Designing a minibinder against a PC4 domain protein

The target is a transcriptional coactivator p15 (PC4) C-terminal domain-containing protein from Planctomycetota.

Target sequence: MKPEKVFRVGSVSASVFVNTVDTENGKREIRNVNLQRRYKDGDEWKSSSSFGLGDIPQAMSALQLAFDYVAEKEAEVS

Starting binder sequence: SKEEEIDAQVKSFRKLFGKLLKSMFKEFKKEYGDDFEEFAKKLEKSQMKQFDKKLKKFKKKLLKKLQ

Predicted structure:
Amino acid sequence: MKPEKVFRVGSVSASVFVNTVDTENGKREIRNVNLQRRYKDGDEWKSSSSFGLGDIPQAMSALQLAFDYVAEKEAEVS
Amino acid sequence: SKEEEIDAQVKSFRKLFGKLLKSMFKEFKKEYGDDFEEFAKKLEKSQMKQFDKKLKKFKKKLLKKLQ
Repeated sequence: MKPEKVFRVGSVSASVFVNTVDTENGKREIRNVNLQRRYKDGDEWKSSSSFGLGDIPQAMSALQLAFDYVAEKEAEVS
Repeated sequence: SKEEEIDAQVKSFRKLFGKLLKSMFKEFKKEYGDDFEEFAKKLEKSQMKQFDKKLKKFKKKLLKKLQ
């Protein structure tokens, strides 16, 4: 599954995924955000869902960007 | 109703943000031990307060679209 949008802040990325679900009011899009940190392990770049103290400001910034994006998409409602 | 749908979206977004915050601080606490637990709790509360301000703007934007 590919993300609809990705925001990167330093080592951290916030990826926005879209799913269509059935609700009591019909079909709607549900957006989820996945937060990942990239780190180097040997010569390879890897991703992790865990964050150290130094990663938290970058993670907060990436999350805020993803939130602003999701809010704009939800306000479009089309 | 549209108002109920807006409230559901706001609740869902707040829940998502809180979940990600808790996940990050769970790993932070695991890395640095209980010495930072009080700091992490204060930071979590502060971030939720800031996020609630964004949720208020988000709700206003959605309600404005109904007009």

All structures and binding effects described here are predicted by computation, not measured in a laboratory.

Q: With the starting binder as the parent sequence, the one to beat, what do F13Y and L16I in its first helix do?

A: The design is inferior by the score. One substitution adds a hydroxyl to an aromatic ring, and the other moves a side-chain branch closer to the backbone. Neither binder can be placed reliably on the target, so contacts cannot explain the difference.

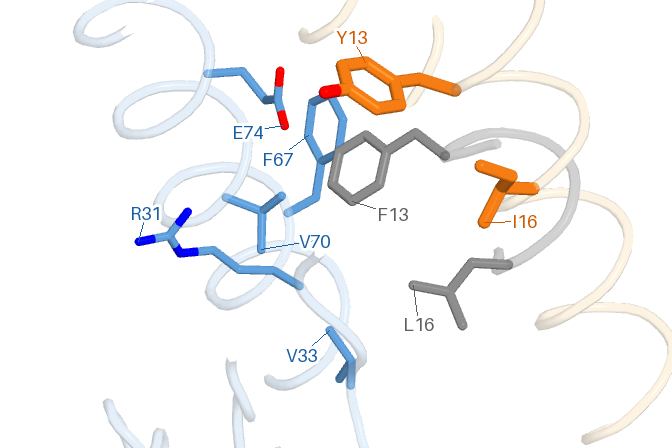
F13Y and L16I near target R31, V33, F67, V70 and E74, with old side chains gray, new ones orange and target residues blue. Only one of the repeated predictions is pictured each time, with dashes for its possible hydrogen bonds; the text goes by what most predictions agree on, which may be fewer bonds.

Q: How does K54N, in the binder's second helix, fare?

A: It too is inferior by the score. A long, positive side chain becomes a short, neutral amide that is generally less suited to a helix, but again there is no trustworthy pose to interpret.

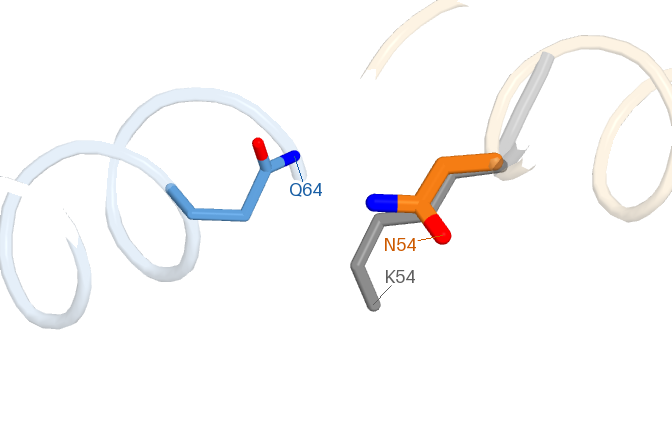
K54N near target Q64, with the old binder laid onto the new pose.

Q: What happens with F25K in the first helix?

A: This design is far superior by the score and becomes the parent sequence. The binder now adopts a credible pose, although K25 makes no consistent contact with the target. The benefit is probably indirect: replacing a hydrophobic ring with a charge may help define which face of the helix points toward water.

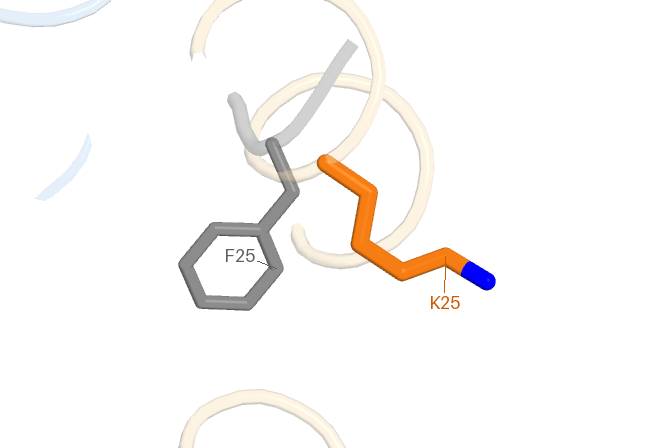
F25K, with the old binder laid onto the new pose and no target residue close enough to draw.

Q: With K25 carried forward, what is the effect of M24Y next door?

A: By the score, the result is inferior. M24 rests against target I56, while Y24 reaches both I56 and L53 of the target. The added contact does not explain the decline, though flexible methionine may fit this hydrophobic patch more comfortably than a rigid ring with a polar tip.

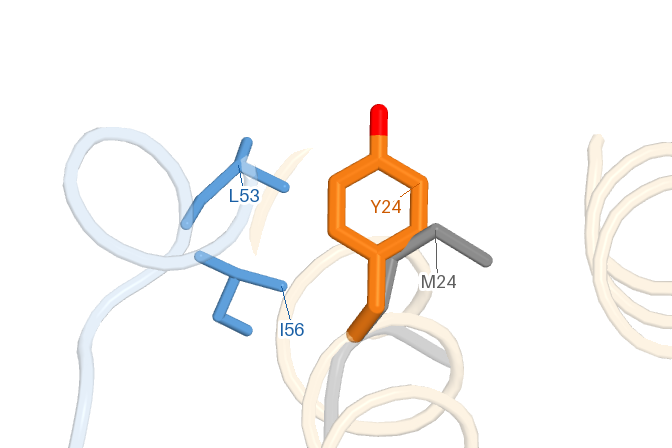
M24Y beside target L53 and I56.

Q: What about E31A in the first helix together with K54R in the second?

A: The pair is inferior by the score. E31 lies against target L53, which the smaller alanine only grazes. K54 leans on target F67 and forms a salt bridge with target D68. Arginine keeps the bridge but trades the ring contact for packing and a hydrogen bond with target Q64. Either loss of hydrophobic contact could be responsible.

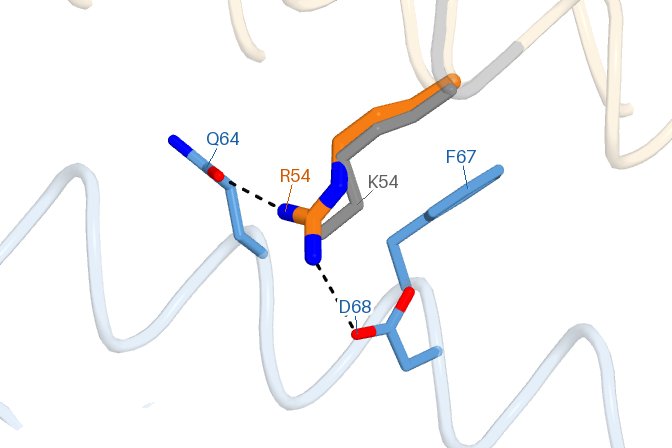
K54R with target Q64, F67 and D68.

Q: How do Q9E and F17D, both in the first helix, compare with the parent sequence?

A: They are far inferior by the score, and the pose becomes uncertain. In the parent sequence, Q9 hydrogen-bonds to target E74 and F17 covers target M60 and L63. Glutamate would face a like charge, and aspartate would bring a charge onto a nonpolar surface, so both substitutions may contribute.

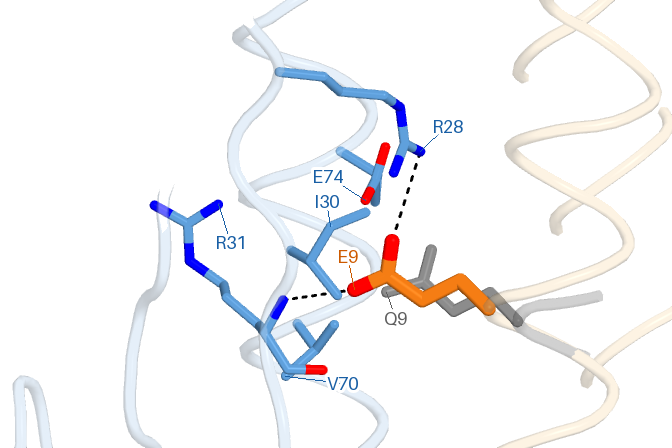
Q9E among target R28, I30, R31, V70 and E74.

Q: What follows from F51E and F58I in the binder's second helix?

A: The score rates this design inferior. Binder F51 lies across target Q64 and F67, whereas glutamate only brushes Q64. F58 spans target F67, A71 and E74, of which isoleucine retains just F67. Elsewhere, contacts are both gained and lost, with binder F13 leaving target V33 and V70. The broad rings seem to cover the target helix better, though their effects cannot be separated.

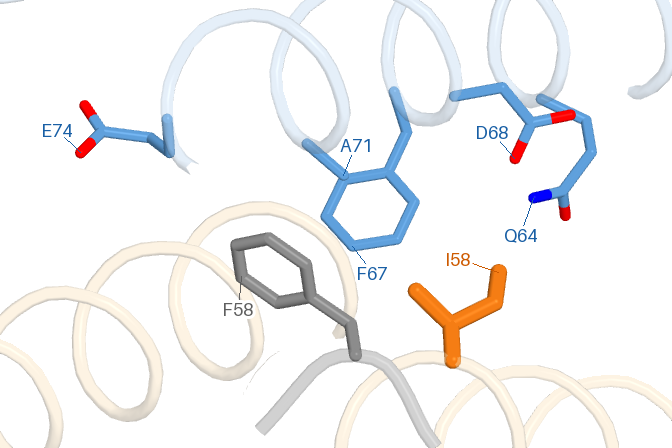
F58I with target Q64, F67, D68, A71 and E74.

Q: What does F28K do in the first helix?

A: It makes the design far inferior by the score. F28 sits against target L53, and with lysine there the binder has no dependable placement. This single substitution suggests that hydrophobic cover for that leucine is important. The same exchange helps at position 25, which shows how much depends on where a side chain points.

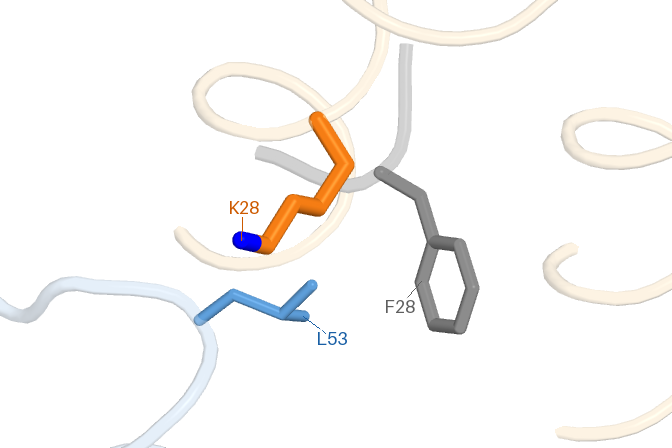
F28K near target L53, with the variant laid onto the earlier design's pose.

Q: How does Q9L fare on its own?

A: The design is about level with the parent sequence by the score and is not kept. Leucine gives up the hydrogen bond to target E74 and settles against target F67 and V70. The pose shifts, bringing binder E5 near the like charge of target E74 and taking binder L20 off target M60. Gains and losses may roughly cancel.

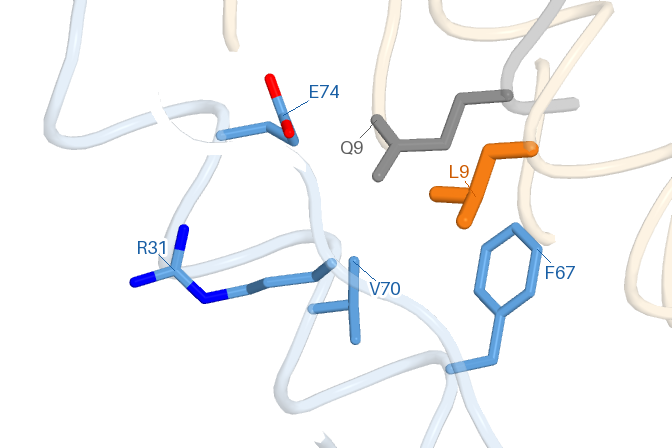
Q9L with target R31, F67, V70 and E74.

Q: What happens when K54N is paired with K65R, near the end of the second helix?

A: By the score this is far inferior, and no reliable pose remains. Asparagine cannot reproduce the salt bridge from K54 to target D68. K65 donates a hydrogen bond to the backbone of target A75, which arginine could in principle also do. Chemistry thus points toward position 54, without proving it responsible.

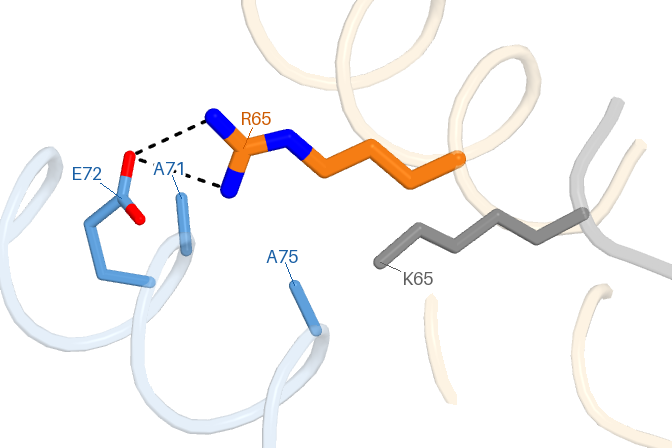
K65R near target A71, E72 and A75.

Q: What about Q47A with K54G, both in the second helix?

A: The combination is far inferior by the score. Q47 normally touches target M60, and K54 engages target F67 and D68. With both side chains cut back, the binder's position is unresolved. Glycine may also loosen the helix itself.

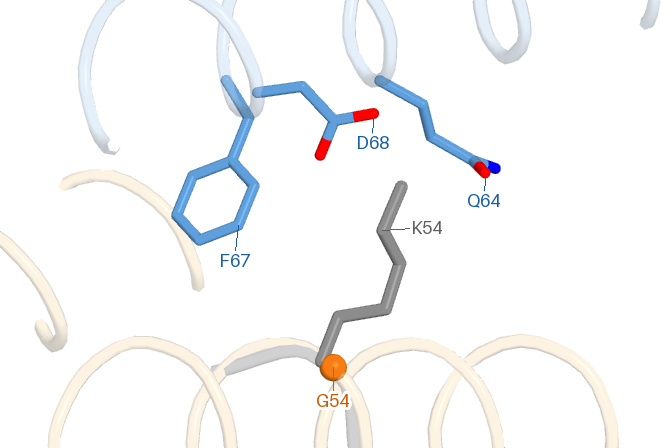
K54G near target Q64, F67 and D68, with the variant laid onto the earlier design's pose.

Q: What is the effect of F17Y in the first helix?

A: The score is essentially unchanged, so the parent sequence stays. Tyrosine meets target M60 and L63 just as phenylalanine does. The ring appears to do the packing, and the hydroxyl is tolerated without evident benefit.

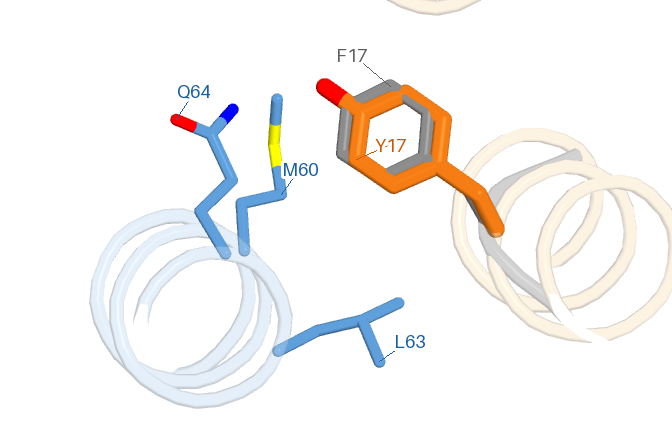
F17Y beside target M60, L63 and Q64.

Q: How does the binder respond to L20H in the first helix and K54S in the second?

A: It comes out far inferior by the score and loses its well-defined pose. L20 nestles among target L35, F51, A59, M60 and L63, a hydrophobic pocket that probably suits polar histidine poorly. Serine also removes the charge that pairs with target D68, so neither substitution can take the blame alone.

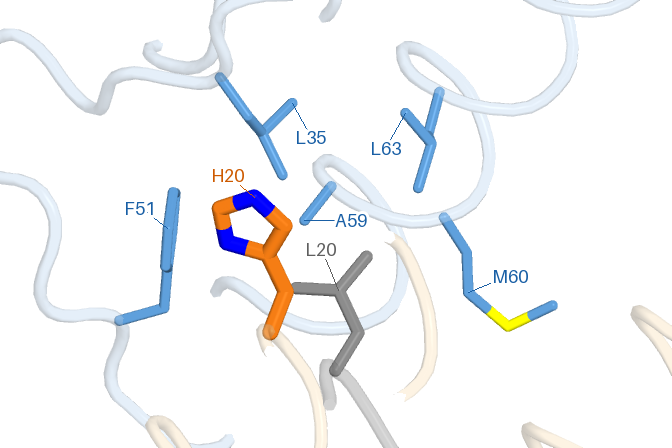
L20H among target L35, F51, A59, M60 and L63.

Q: What do K2R and L62E, near opposite ends of the binder chain, do together?

A: They are superior by the score, and both join K25 in the parent sequence. K2 scarcely reaches target V77, but R2 forms a salt bridge with target E74, despite lying near the positive target R28. L62 contacts target E74 and A75, while E62 stays against E74, close to its like charge. Binder K65 also gains a hydrogen bond to the backbone of target E74. The new polar bonds plausibly outweigh the repulsions, but neither substitution is tested alone.

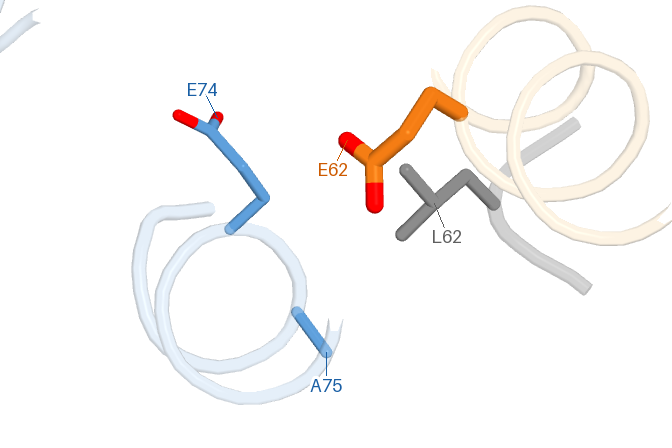
L62E beside target E74 and A75.

Q: What does S23M in the first helix change?

A: By the score, it roughly ties with the parent sequence and is not carried forward. Serine skims target I56, and methionine adds only glancing contacts with target S49 and F51. At this edge of the interface, the longer side chain apparently buries too little to matter.

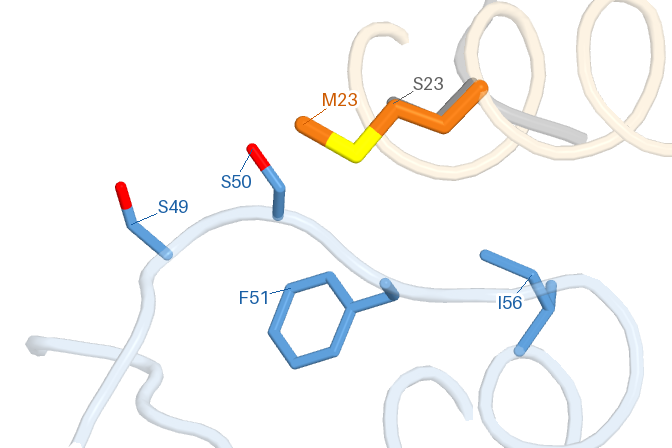
S23M near target S49, S50, F51 and I56.

Q: How do E27L in the first helix and K54L in the second fare?

A: This design is far inferior by the score. L27 keeps the contacts of E27 with target G52 and L53, but L54 loses the salt bridge to target D68 and hardly reaches target F67. Other contacts vanish too, including binder L20 with target L63 and binder E31 with target L53. Position 54 is the likelier cause, although E27L may contribute.

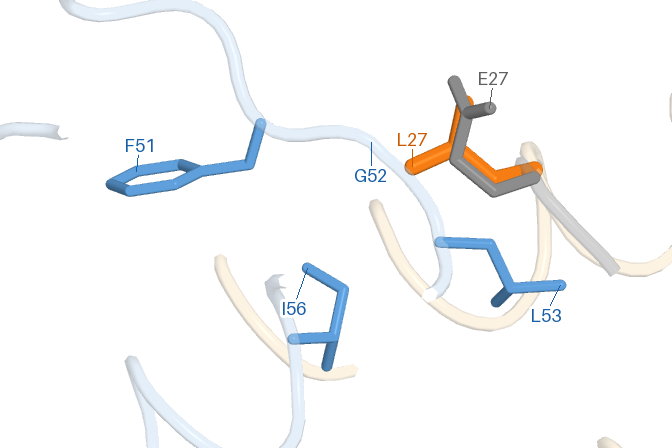
E27L with target F51, G52, L53 and I56.

Q: What happens with Q9I and F17M in the first helix?

A: The result is far superior by the score, and both substitutions enter the parent sequence. Q9, which by this stage hydrogen-bonds to the backbone of target R31, gives way to an isoleucine resting on target E74. F17 touches target M60, L63 and Q64, whereas M17 touches only L63. Binder L20 shifts toward target I56 and away from target L35 and L63. These contacts do not readily explain so large a gain, though a flexible methionine may let the helix seat more comfortably.

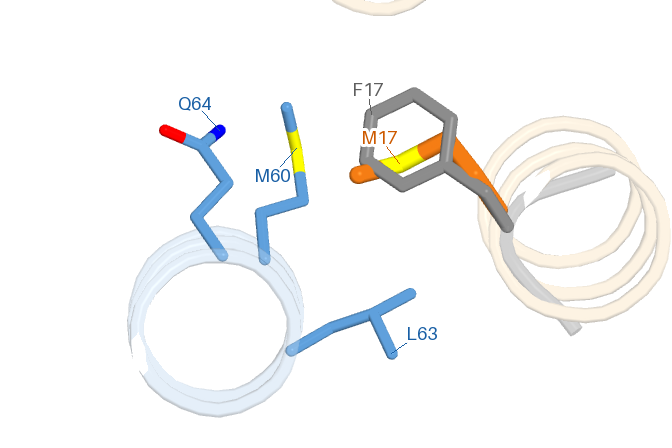
F17M beside target M60, L63 and Q64.

Q: What happens with R2W and M17F in the same helix?

A: The score finds this design far inferior. Tryptophan touches target S78 but gives up the salt bridge and backbone hydrogen bond to target E74, along with packing on target V77. F17 regains target M60 and Q64, while binder F51 loses target F67. The missing charge, the returning ring or both could account for the drop.

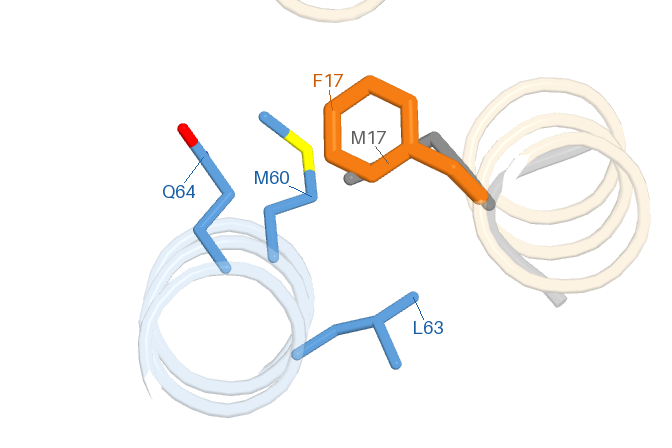
M17F beside target M60, L63 and Q64.

The best design overall carries K2R, Q9I, F17M, F25K and L62E. It is far superior to the start by the score, and its interface is predicted with confidence.

Final binder sequence: SREEEIDAIVKSFRKLMGKLLKSMKKEFKKEYGDDFEEFAKKLEKSQMKQFDKKLKKFKKKELKKLQ

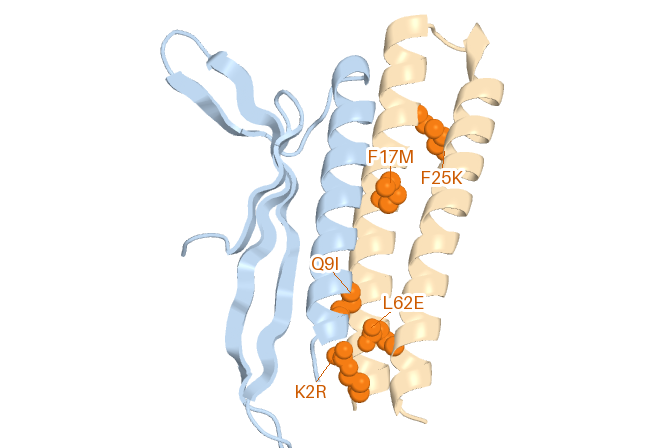
The whole final complex, with the target pale blue, the binder pale orange and side chains that differ from the start as orange spheres.

The predictions favor a binder whose two helices present a continuous hydrophobic face. On the first, F13 and L16 cover target V33 and L63, L20 fits among target F51, I56, A59 and M60, M24 meets target I56, and F28 covers target L53. On the second, the rings of binder F51 and F58 flank target F67. Isoleucine at binder position 9 and methionine at 17 are favored as a pair, and lysine is preferred to phenylalanine at 25, outside the contact surface.

Around that core, the predictions favor long charged side chains: binder K54 opposite target D68, R2 opposite target E74 (introduced together with binder E62), and E5 opposite target R28. They argue against a charge at binder position 28 and tyrosine at 24. With less certainty, since these substitutions come in pairs, they also disfavor an acid at 17 or 51, histidine at 20, a smaller side chain at 58 and tryptophan at 2. Every design that replaces K54 is inferior by the score, even the one with arginine, so the predictions favor keeping that lysine.